# Fitting an antibody to a YEATS domain

This site on a YEATS domain-containing protein from Oomycota poses a mixed chemical problem. Glutamates and an arginine lie among aromatic rings and aliphatic side chains, spread over strands and loops. A binder has to cover the greasy surfaces without stranding charged groups away from water. All structures and binding outcomes here are computed, and none comes from a measurement.

Target: MSNSRQKNVVVSKPILYGSVATFMGRKAEETKTHRWSIYLRGVNNEDLSYMISKVVISLHVSFANPVREPPYEVTELGWGEFEARIQIYFHDSNERPISIIHLLVLYPPNSQPASTKKVKL

Starting antibody Fv: VH: EVQLVESGGGVVQPGGSLRLSCVASGFTFSDHNMNWVRQAPGKGLEWVAFVSRIEKLEYYAESVRGRFTISRDDSKNTVFLQMDSLRPEDTAIYYCAKGIDGEDSRYLLGPIDHWGQGTLVTVSS VL: QSALTQPASVSGSPGQSITISCTGTSSDGGGLRYVSWYRQHPGEAPKAIIFDVSKRPSGISNRFSGSKFGNTASLTISGLQAEDEADYYCAALIGSRSLLFGGGTKVTVL

Folding the sequences together gives this model.
């Protein structure tokens, strides 16, 4: 069987990313009005670790250690809306990392997943 | 050099409309959040509106919500302020203002780092 | 309803230091957030002189310094000079979606 049958095939893999936010109520600390998560995951909970070597989620500079390397999610308490950067690195060193800007929106507290992202393998 | 040039000001009667424009140069316009700030004659500064660079989110001061609309056209390096149902208290110099944005700062609404010279709006009968 | 209170005027002689206060009147949102300061000479547009409480933009003299304690931010101008005569405004983020300016302080150099 020829080894070249599948050479140079582009495989699309959808990746979900986004955020959710929950208002903590009237007892919330002034700087911690919401609990929010910024996440990346596979469709139908597909495990993407076979292709993704790491995820870097960069937060606003006001957070301690704002450049985070979580498995796939960062959860924090906060008050502000900001641009988060999600960077996806692959095990294949020939694949360029993907960089996504995700807007963390807290008001009204009904944030939804932002979008599906296709990844070239 | 960053430049912000406002236009479209003038005299209008109460209840009238005006559309302000601000043409930007000297920076990559599509990478920056934009604001309008106004100053009534002899008075202080009042933030009016904000539009984000990504997704074009729009935030408004309560004093103008429902009457003013901010928008942007990144292909023309231009931000707009549509002002409807104008009132005498809207009389002011309107400044176009560039947000202090950047990869390291990650602000949405935040500090302003550059201002235009403003355009005068007068609402009087 | 939130407000930022500044003194209406502050004066000093050349070479002195002066301080302008900016006080929030509401505790919603944890006091002053992203405090910034703007200088406006007569007939001119405002210019940023301090952002994020204490940071100076490029080209702003180190004679300008900012600080915050509790719900009060302060702008200090050391070595007062004639060109420092202007109106000064503080601003802060209220909640996540509103920027609020103080009423302004006229600085007079005697």
């Amino acid at each position: 069987m020829s080894n070249s049958r599948q050479k140079n095939v582009v495989v699309s893999k959808p990746i979900l990313y986004g955020s959710v936010a929950t208002f903590m109520g009237r007892k919330a600390e002034e700087t911690k009005t919401h609990r929010w998560s910024i996440y990346l995951r596979g469709v139908n909970n597909e495990d993407l670790s076979y292709m993704i070597s790491k995820v870097v989620i960069s937060l606003h500079v006001s957070f301690a250690n704002p450049v985070r390397e979580p498995p796939y999610e960062v959860t924090e308490l906060g008050w502000g809306e900001f641009e988060a950067r999600i960077q996806i690195y692959f095990h294949d060193s020939n694949e360029r990392p993907i960089s996504i800007i995700h807007l963390l929106v807290l008001y009204p507290p009904n944030s939804q997943p932002a979008s599906t992202k296709k990844v070239k393998l | 050099e960053v430049q912000l040039v406002e236009s479209g000001g003038g005299v209008v009667q109460p209840g009238g409309s005006l559309r302000l424009s601000c043409v930007a140069s000297g920076f990559t316009f599509s990478d920056h959040n934009m604001n309008w700030v106004r100053q009534a004659p002899g008075k202080g500064l009042e933030w009016v509106a904000f539009v984000s660079r990504i997704e074009k989110l729009e935030y408004y001061a309560e004093s103008v919500r429902g009457r003013f609309t901010i928008s942007r056209d990144d292909s023309k390096n231009t931000v707009f302020l549509q002002m409807d149902s104008l009132r005498p208290e809207d009389t002011a110099i309107y400044y176009c203002a560039k947000g202090i944005d950047g990869e390291d700062s990650r602000y949405l609404l935040g500090p302003i780092d550059h201002w235009g010279q403003g355009t005068l709006v007068t609402v009087s009968s | 309803q939130s407000a930022l209170t500044q003194p209406a005027s502050v004066s000093g002689s050349p070479g002195q230091s002066i301080t302008i206060s900016c006080t929030g009147t509401s505790s919603d949102g944890g006091g002053l957030r992203y405090v910034s300061w703007y200088r406006q000479h007569p007939g001119e547009a405002p210019k940023a002189i301090i952002f994020d409480v204490s940071k100076r933009p490029s080209g702003i003299s180190n004679r300008f310094s900012g600080s915050k304690f509790g719900n009060t931010a302060s702008l200090t101008i050391s070595g007062l000079q004639a060109e420092d005569e202007a109106d000064y405004y503080c601003a802060a983020l209220i909640g996540s979606r509103s920027l609020l300016f103080g009423g302004g302080t006229k600085v007079t150099v005697l």

Numbering is sequential along each chain. Binder residues are marked VH or VL, and unmarked residues belong to the target. Each mutant is built on the incumbent, the best design so far.

## 1. VH R106G/VL R33K

Carrying VH R106G/VL R33K, the antibody is predicted to bind more strongly than the starting design. VH R106, in CDR-H3, lies against target H60, E83 and R85 and shares a backbone hydrogen bond with E83. Glycine only grazes H60, F82 and E83. In CDR-L1, lysine keeps the contact of VL R33 with W79 but drops its hydrogen bond to the E30 backbone.

Relieving repulsion between VH R106 and target R85 may outweigh these losses, although neither edit is tested alone. Both carry forward.

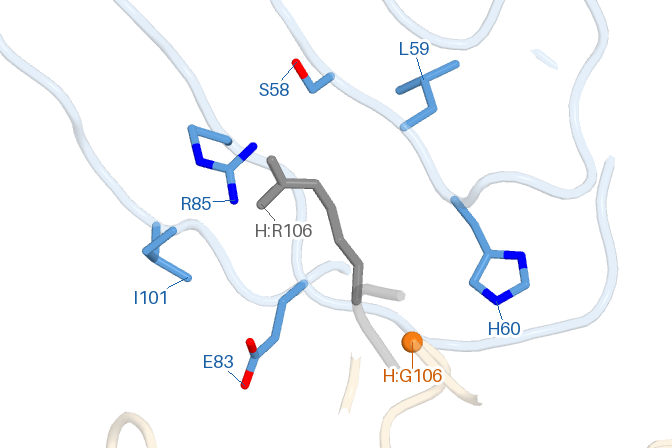
VH R106G near target H60, E83 and R85, with the old side chain gray, the new one orange and target residues blue. Throughout, dashed lines are the polar contacts of just the one model drawn; the text counts only contacts that most of the models share.

## 2. VH R53H/VL G30H

With the incumbent as the baseline, VH R53H/VL G30H sharply lowers predicted affinity. VH R53, in CDR-H2, forms a salt bridge with target E83, while VL G30, in CDR-L1, brushes E30. The mutant cannot be placed reliably, so its contacts are unknown. Histidine, shorter and mostly neutral, would probably forfeit the bridge.

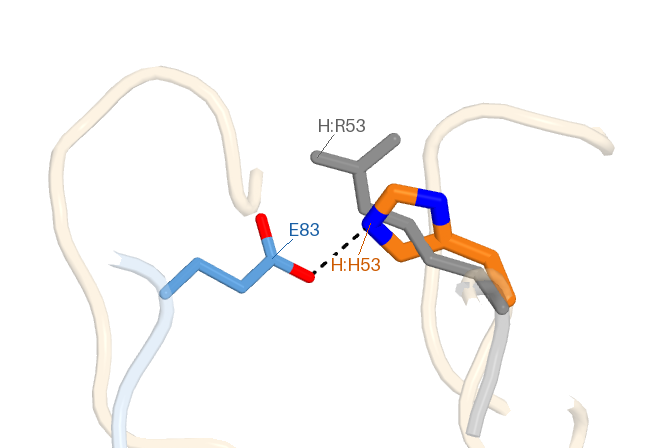
VH R53H beside target E83.

## 3. VH L108K/VL L93W

Assessed for target binding, VH L108K/VL L93W is predicted to hold far less strongly than the incumbent. VH L108, in CDR-H3, rests against target E81 and pairs with its backbone, while VL L93, in CDR-L3, meets W79. No dependable complex emerges. Lysine may bury a charge, or tryptophan may crowd W79.

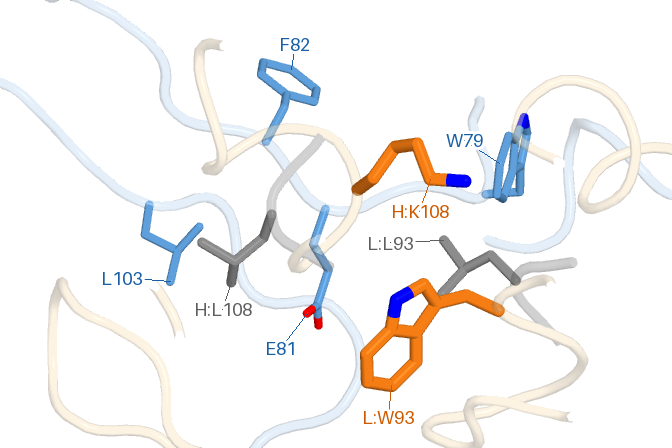
VH L108K/VL L93W among target W79, E81, F82 and L103.

## 4. VH I54T/VH S105D

Carrying VH I54T/VH S105D, the antibody is expected to be a much weaker binder than the incumbent. VH I54, in CDR-H2, covers target I101 and L103, and VH S105, in CDR-H3, makes a backbone hydrogen bond to H60. The new geometry is uncertain, but smaller, polar threonine plausibly covers that hydrophobic patch poorly.

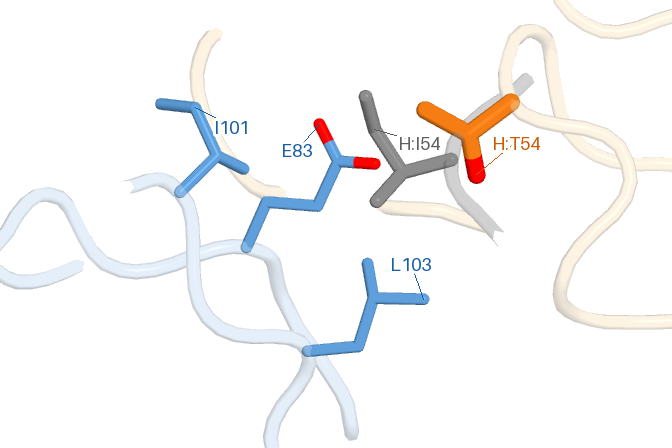
VH I54T near target E83, I101 and L103.

## 5. VL G30A/VL G95M

Relative to the incumbent, VL G30A/VL G95M leaves predicted affinity about level. These glycines, in CDR-L1 and CDR-L3, skim target E30 and W79 respectively. Neither replacement finds a lasting contact, so the extra nonpolar surface apparently goes unused. The incumbent stays.

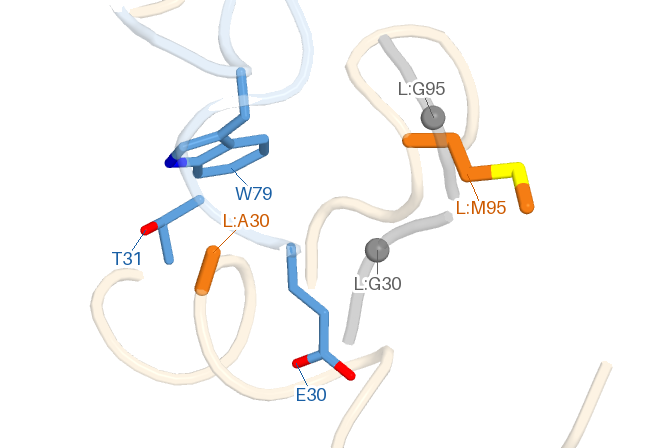
VL G30A/VL G95M with target E30, T31 and W79.

## 6. VH S52R/VH S105K

In modelled binding, VH S52R/VH S105K falls far below the incumbent. VH S52, in CDR-H2, just reaches target L103, and VH S105 has its backbone bond to H60. The mutant has no trustworthy placement. Long cations replacing small serines could cause crowding or bury charge.

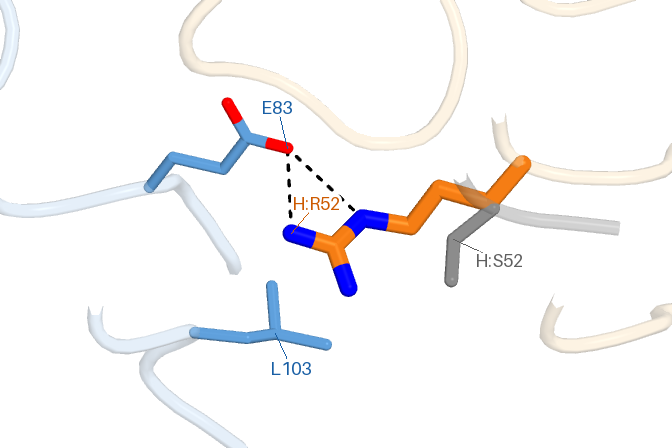
VH S52R near target E83 and L103.

## 7. VH E55I/VL G30R

Carrying VH E55I/VL G30R, the antibody is predicted to bind far more weakly than the incumbent. VH E55, in CDR-H2, lies against target L103 and forms a salt bridge with K117, while VL G30 sits at the edge of E30. Isoleucine cannot pair with a charge, and arginine may not fit where glycine does. With no reliable complex, the cause stays open.

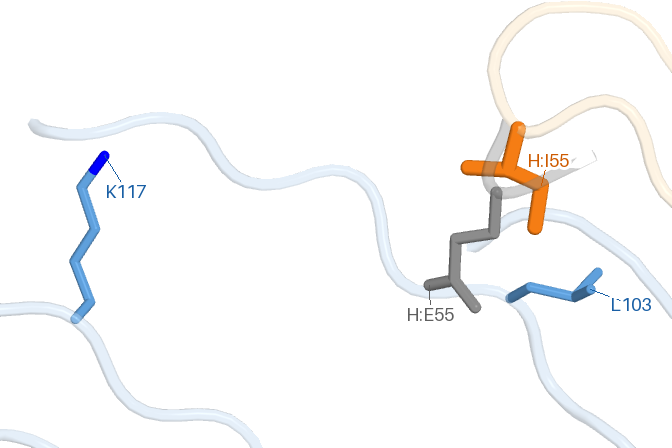
VH E55I with target L103 and K117.

## 8. VH R53L/VH I54S

Against the incumbent, VH R53L/VH I54S greatly reduces computed affinity. Leucine removes the charge that pairs with target E83, and serine removes much of the hydrocarbon covering I101 and L103. The new contacts are unresolved, but together with mutants 2 and 4, this suggests that CDR-H2 anchors the interface.

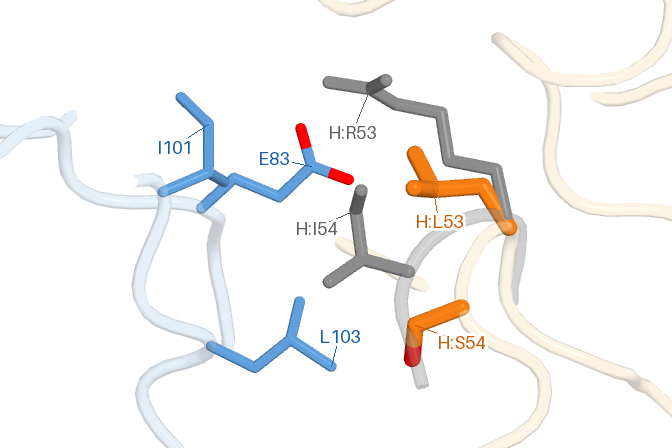
VH R53L/VH I54S laid onto the earlier design's pose, with target E83, I101 and L103.

## 9. VL K33W/VL R97W

Assessed for target binding, VL K33W/VL R97W is predicted to be far weaker than the incumbent. VL K33 leans on target W79. VL R97, in CDR-L3, forms a salt bridge with E81 and a hydrogen bond to the Y107 backbone. The mutant finds no convincing orientation, perhaps because bulky, neutral indoles cannot stand in for flexible cations.

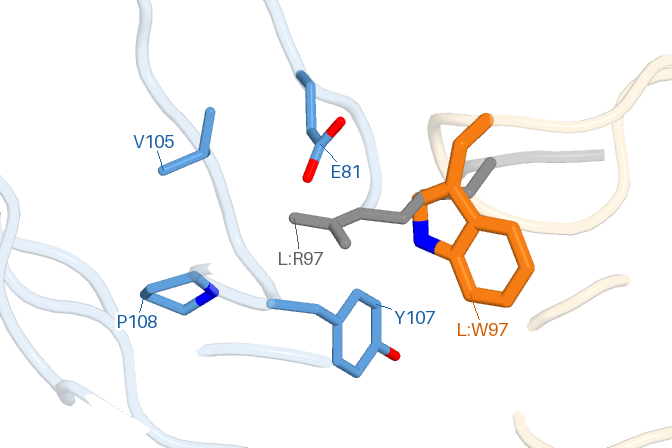
VL R97W laid onto the earlier design's pose, with target E81, V105, Y107 and P108.

## 10. VH H32F/VL Y34V

Carrying VH H32F/VL Y34V, the antibody is expected to be a stronger binder than the incumbent. VH position 32, in CDR-H1, has no persistent target contact before or after. VL Y34, in CDR-L1, meets H60 and W79 in the starting design but no longer does so steadily in the incumbent, and valine lightly touches W79. These contacts do not explain the gain. Both edits carry forward.

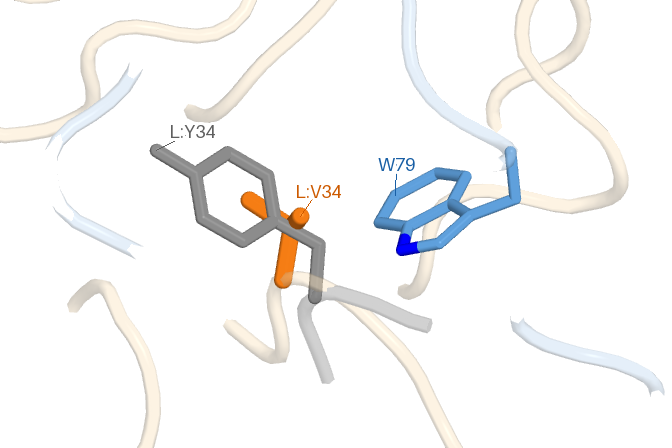
VL Y34V beside target W79.

## 11. VH S105Y/VL V34I

With the new incumbent as the baseline, VH S105Y/VL V34I keeps predicted affinity roughly unchanged. Tyrosine retains the backbone hydrogen bond to target H60, suggesting that this bond does not need serine. Isoleucine sits more fully against W79, VH G106 gains a backbone bond with E83, and VH L108 reaches F82. Added contacts need not mean a better design, and neither edit is kept.

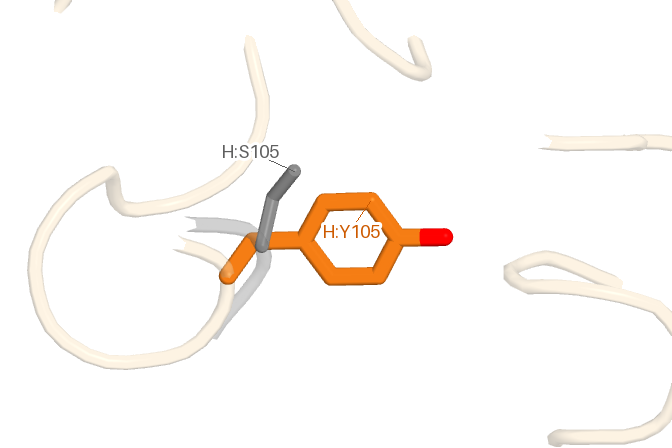
VH S105Y, with no target residue close enough to be drawn.

## 12. VH Y59H/VL S96L

In modelled binding, VH Y59H/VL S96L is much weaker than the incumbent. VH Y59, in CDR-H2, hydrogen-bonds to target E81, which the shorter histidine scarcely reaches. In CDR-L3, VL S96 contacts E81 and Y107, whereas leucine contacts W79, L106 and Y107. Both edits withdraw from E81, and the new nonpolar contacts apparently cannot compensate.

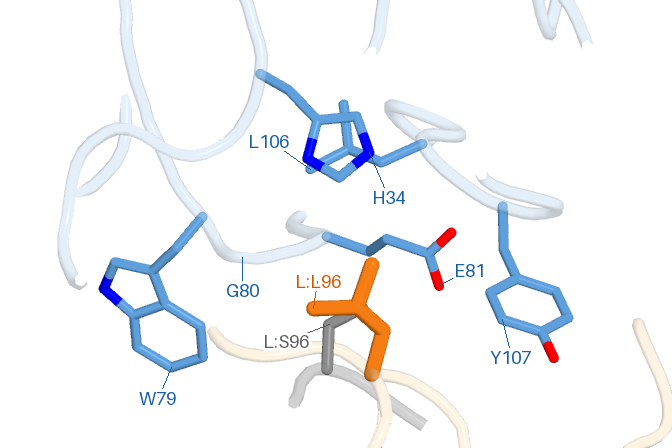
VL S96L among target W79, E81, L106 and Y107.

## 13. VH S52R/VL D28N

Carrying VH S52R/VL D28N, the antibody is predicted to bind far less well than the incumbent. VH S52 and VL D28, the latter in CDR-L1, make only glancing contact with target L103 and E30 respectively, and the mutant's placement is uncertain. VH S52R also appears in mutant 6, which casts suspicion on its bulk or charge without isolating it.

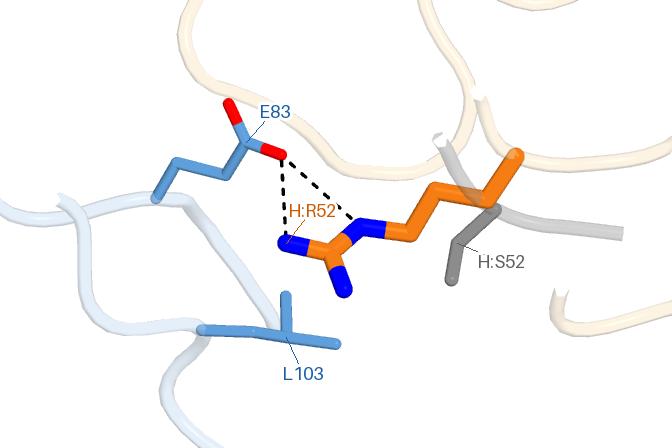
VH S52R with target E83 and L103.

## 14. VH S105D/VH L108I

Relative to the incumbent, VH S105D/VH L108I leaves computed affinity about the same. The backbone bonds to target H60 and E81 survive, and isoleucine adds F82 to leucine's contacts with E81 and L103. Elsewhere, VH G106 gains a backbone bond with E83 and VL S96 meets G80. Tolerance of aspartate here points toward VH I54T as the likelier problem in mutant 4. The incumbent stays.

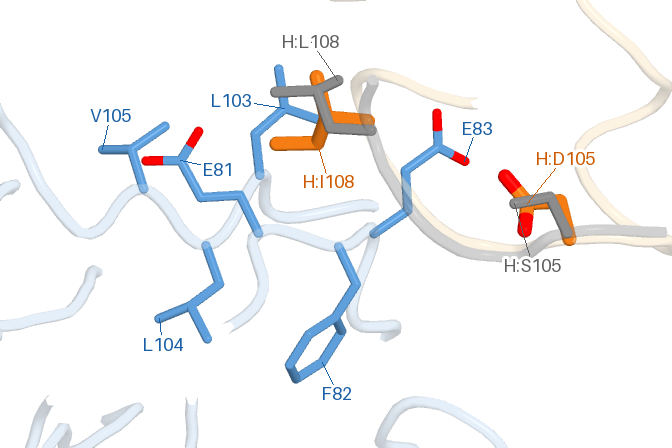
VH S105D/VH L108I with target E81, F82, E83 and L103.

## 15. VH E55L/VH L108N

Assessed for target binding, VH E55L/VH L108N is predicted to hold far less strongly than the incumbent. Leucine cannot keep the salt bridge from VH E55 to target K117, and asparagine puts a polar amide where VH L108 meets E81 and L103. No reliable structure separates the effects. Still, the lysine, isoleucine and asparagine mutants all fit a hydrophobic preference at VH position 108.

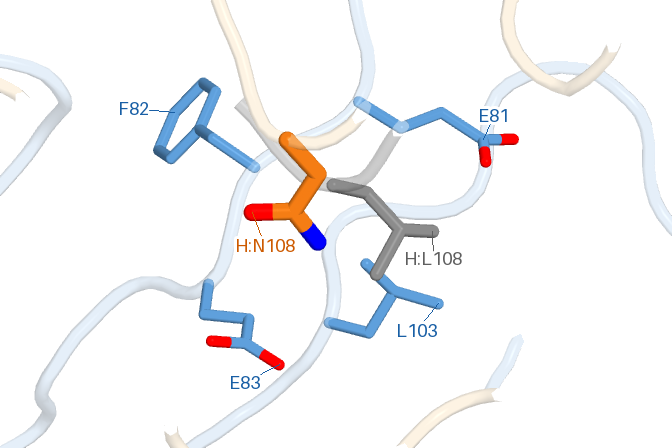
VH L108N among target E81, F82, E83 and L103.

## 16. VH K56Y/VH G102P

Carrying VH K56Y/VH G102P, the antibody is predicted to bind more strongly than the incumbent. VH position 56, in CDR-H2, makes no steady target contact as either residue. VH G102, in CDR-H3, has none either, and proline only grazes E83. Elsewhere, VH L108 gains contact with F82, while VH E55 loses its bridge to K117, so that bridge appears dispensable. Proline may stiffen the loop usefully, but neither edit is isolated. Both are kept.

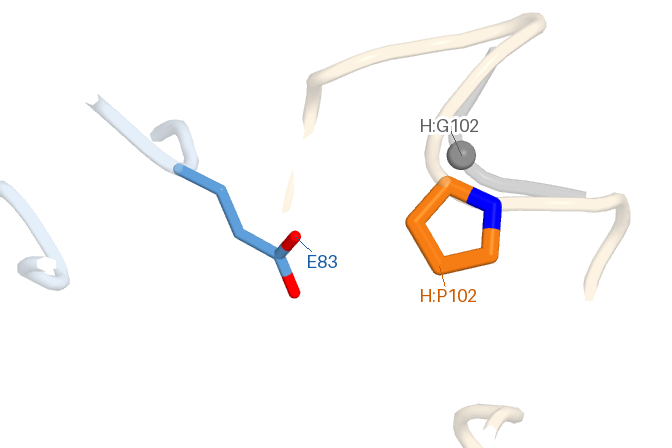
VH G102P near target E83.

## What this target wants

The best design is mutant 16, which combines VH H32F/K56Y/G102P/R106G with VL R33K/Y34V. It is predicted to bind far better than the start, with an interface modelled at moderate confidence.

Final Fv: VH: EVQLVESGGGVVQPGGSLRLSCVASGFTFSDFNMNWVRQAPGKGLEWVAFVSRIEYLEYYAESVRGRFTISRDDSKNTVFLQMDSLRPEDTAIYYCAKGIDPEDSGYLLGPIDHWGQGTLVTVSS VL: QSALTQPASVSGSPGQSITISCTGTSSDGGGLKVVSWYRQHPGEAPKAIIFDVSKRPSGISNRFSGSKFGNTASLTISGLQAEDEADYYCAALIGSRSLLFGGGTKVTVL

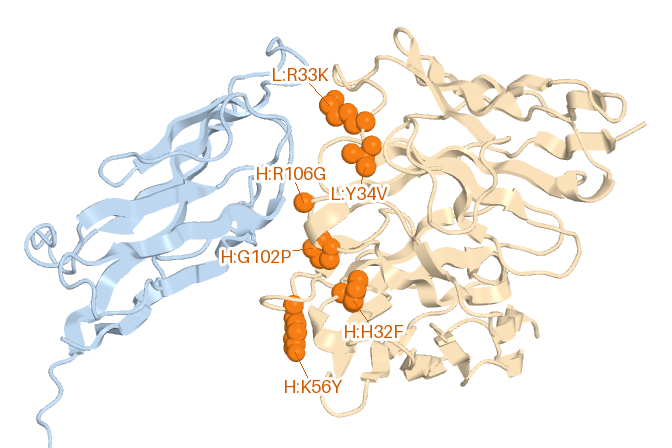
The final complex, with the target pale blue, the binder pale orange and side chains that differ from the start as orange spheres.

The predictions favor complementary partners for the target's charges: VH R53 for E83, VH E103 for R85, and VL R97 for E81, supported by the hydrogen-bonding VH Y59 and the small VL S96. They also favor aliphatic cover, with VH I54 over I101 and L103, VH L57 on L103, and leucine or isoleucine at VH position 108. Target W79 is met by VL K33, VL V34, VL L93 and the aromatic VH Y107, which also contacts H60.

CDR-H3 contributes backbone hydrogen bonds to H60, E83 and E81 from VH positions 105, 106 and 108. Serine, tyrosine and aspartate all appear acceptable at the first of these.

Because the edits come in pairs, the cautions are inferences. The predictions favor avoiding a cation beside target R85, arginine at VH position 52, polar replacements at VH positions 54 and 108, and tryptophans at the VL contacts. They also argue against trading VH E55 for an aliphatic residue or removing the partners of target E81 and E83.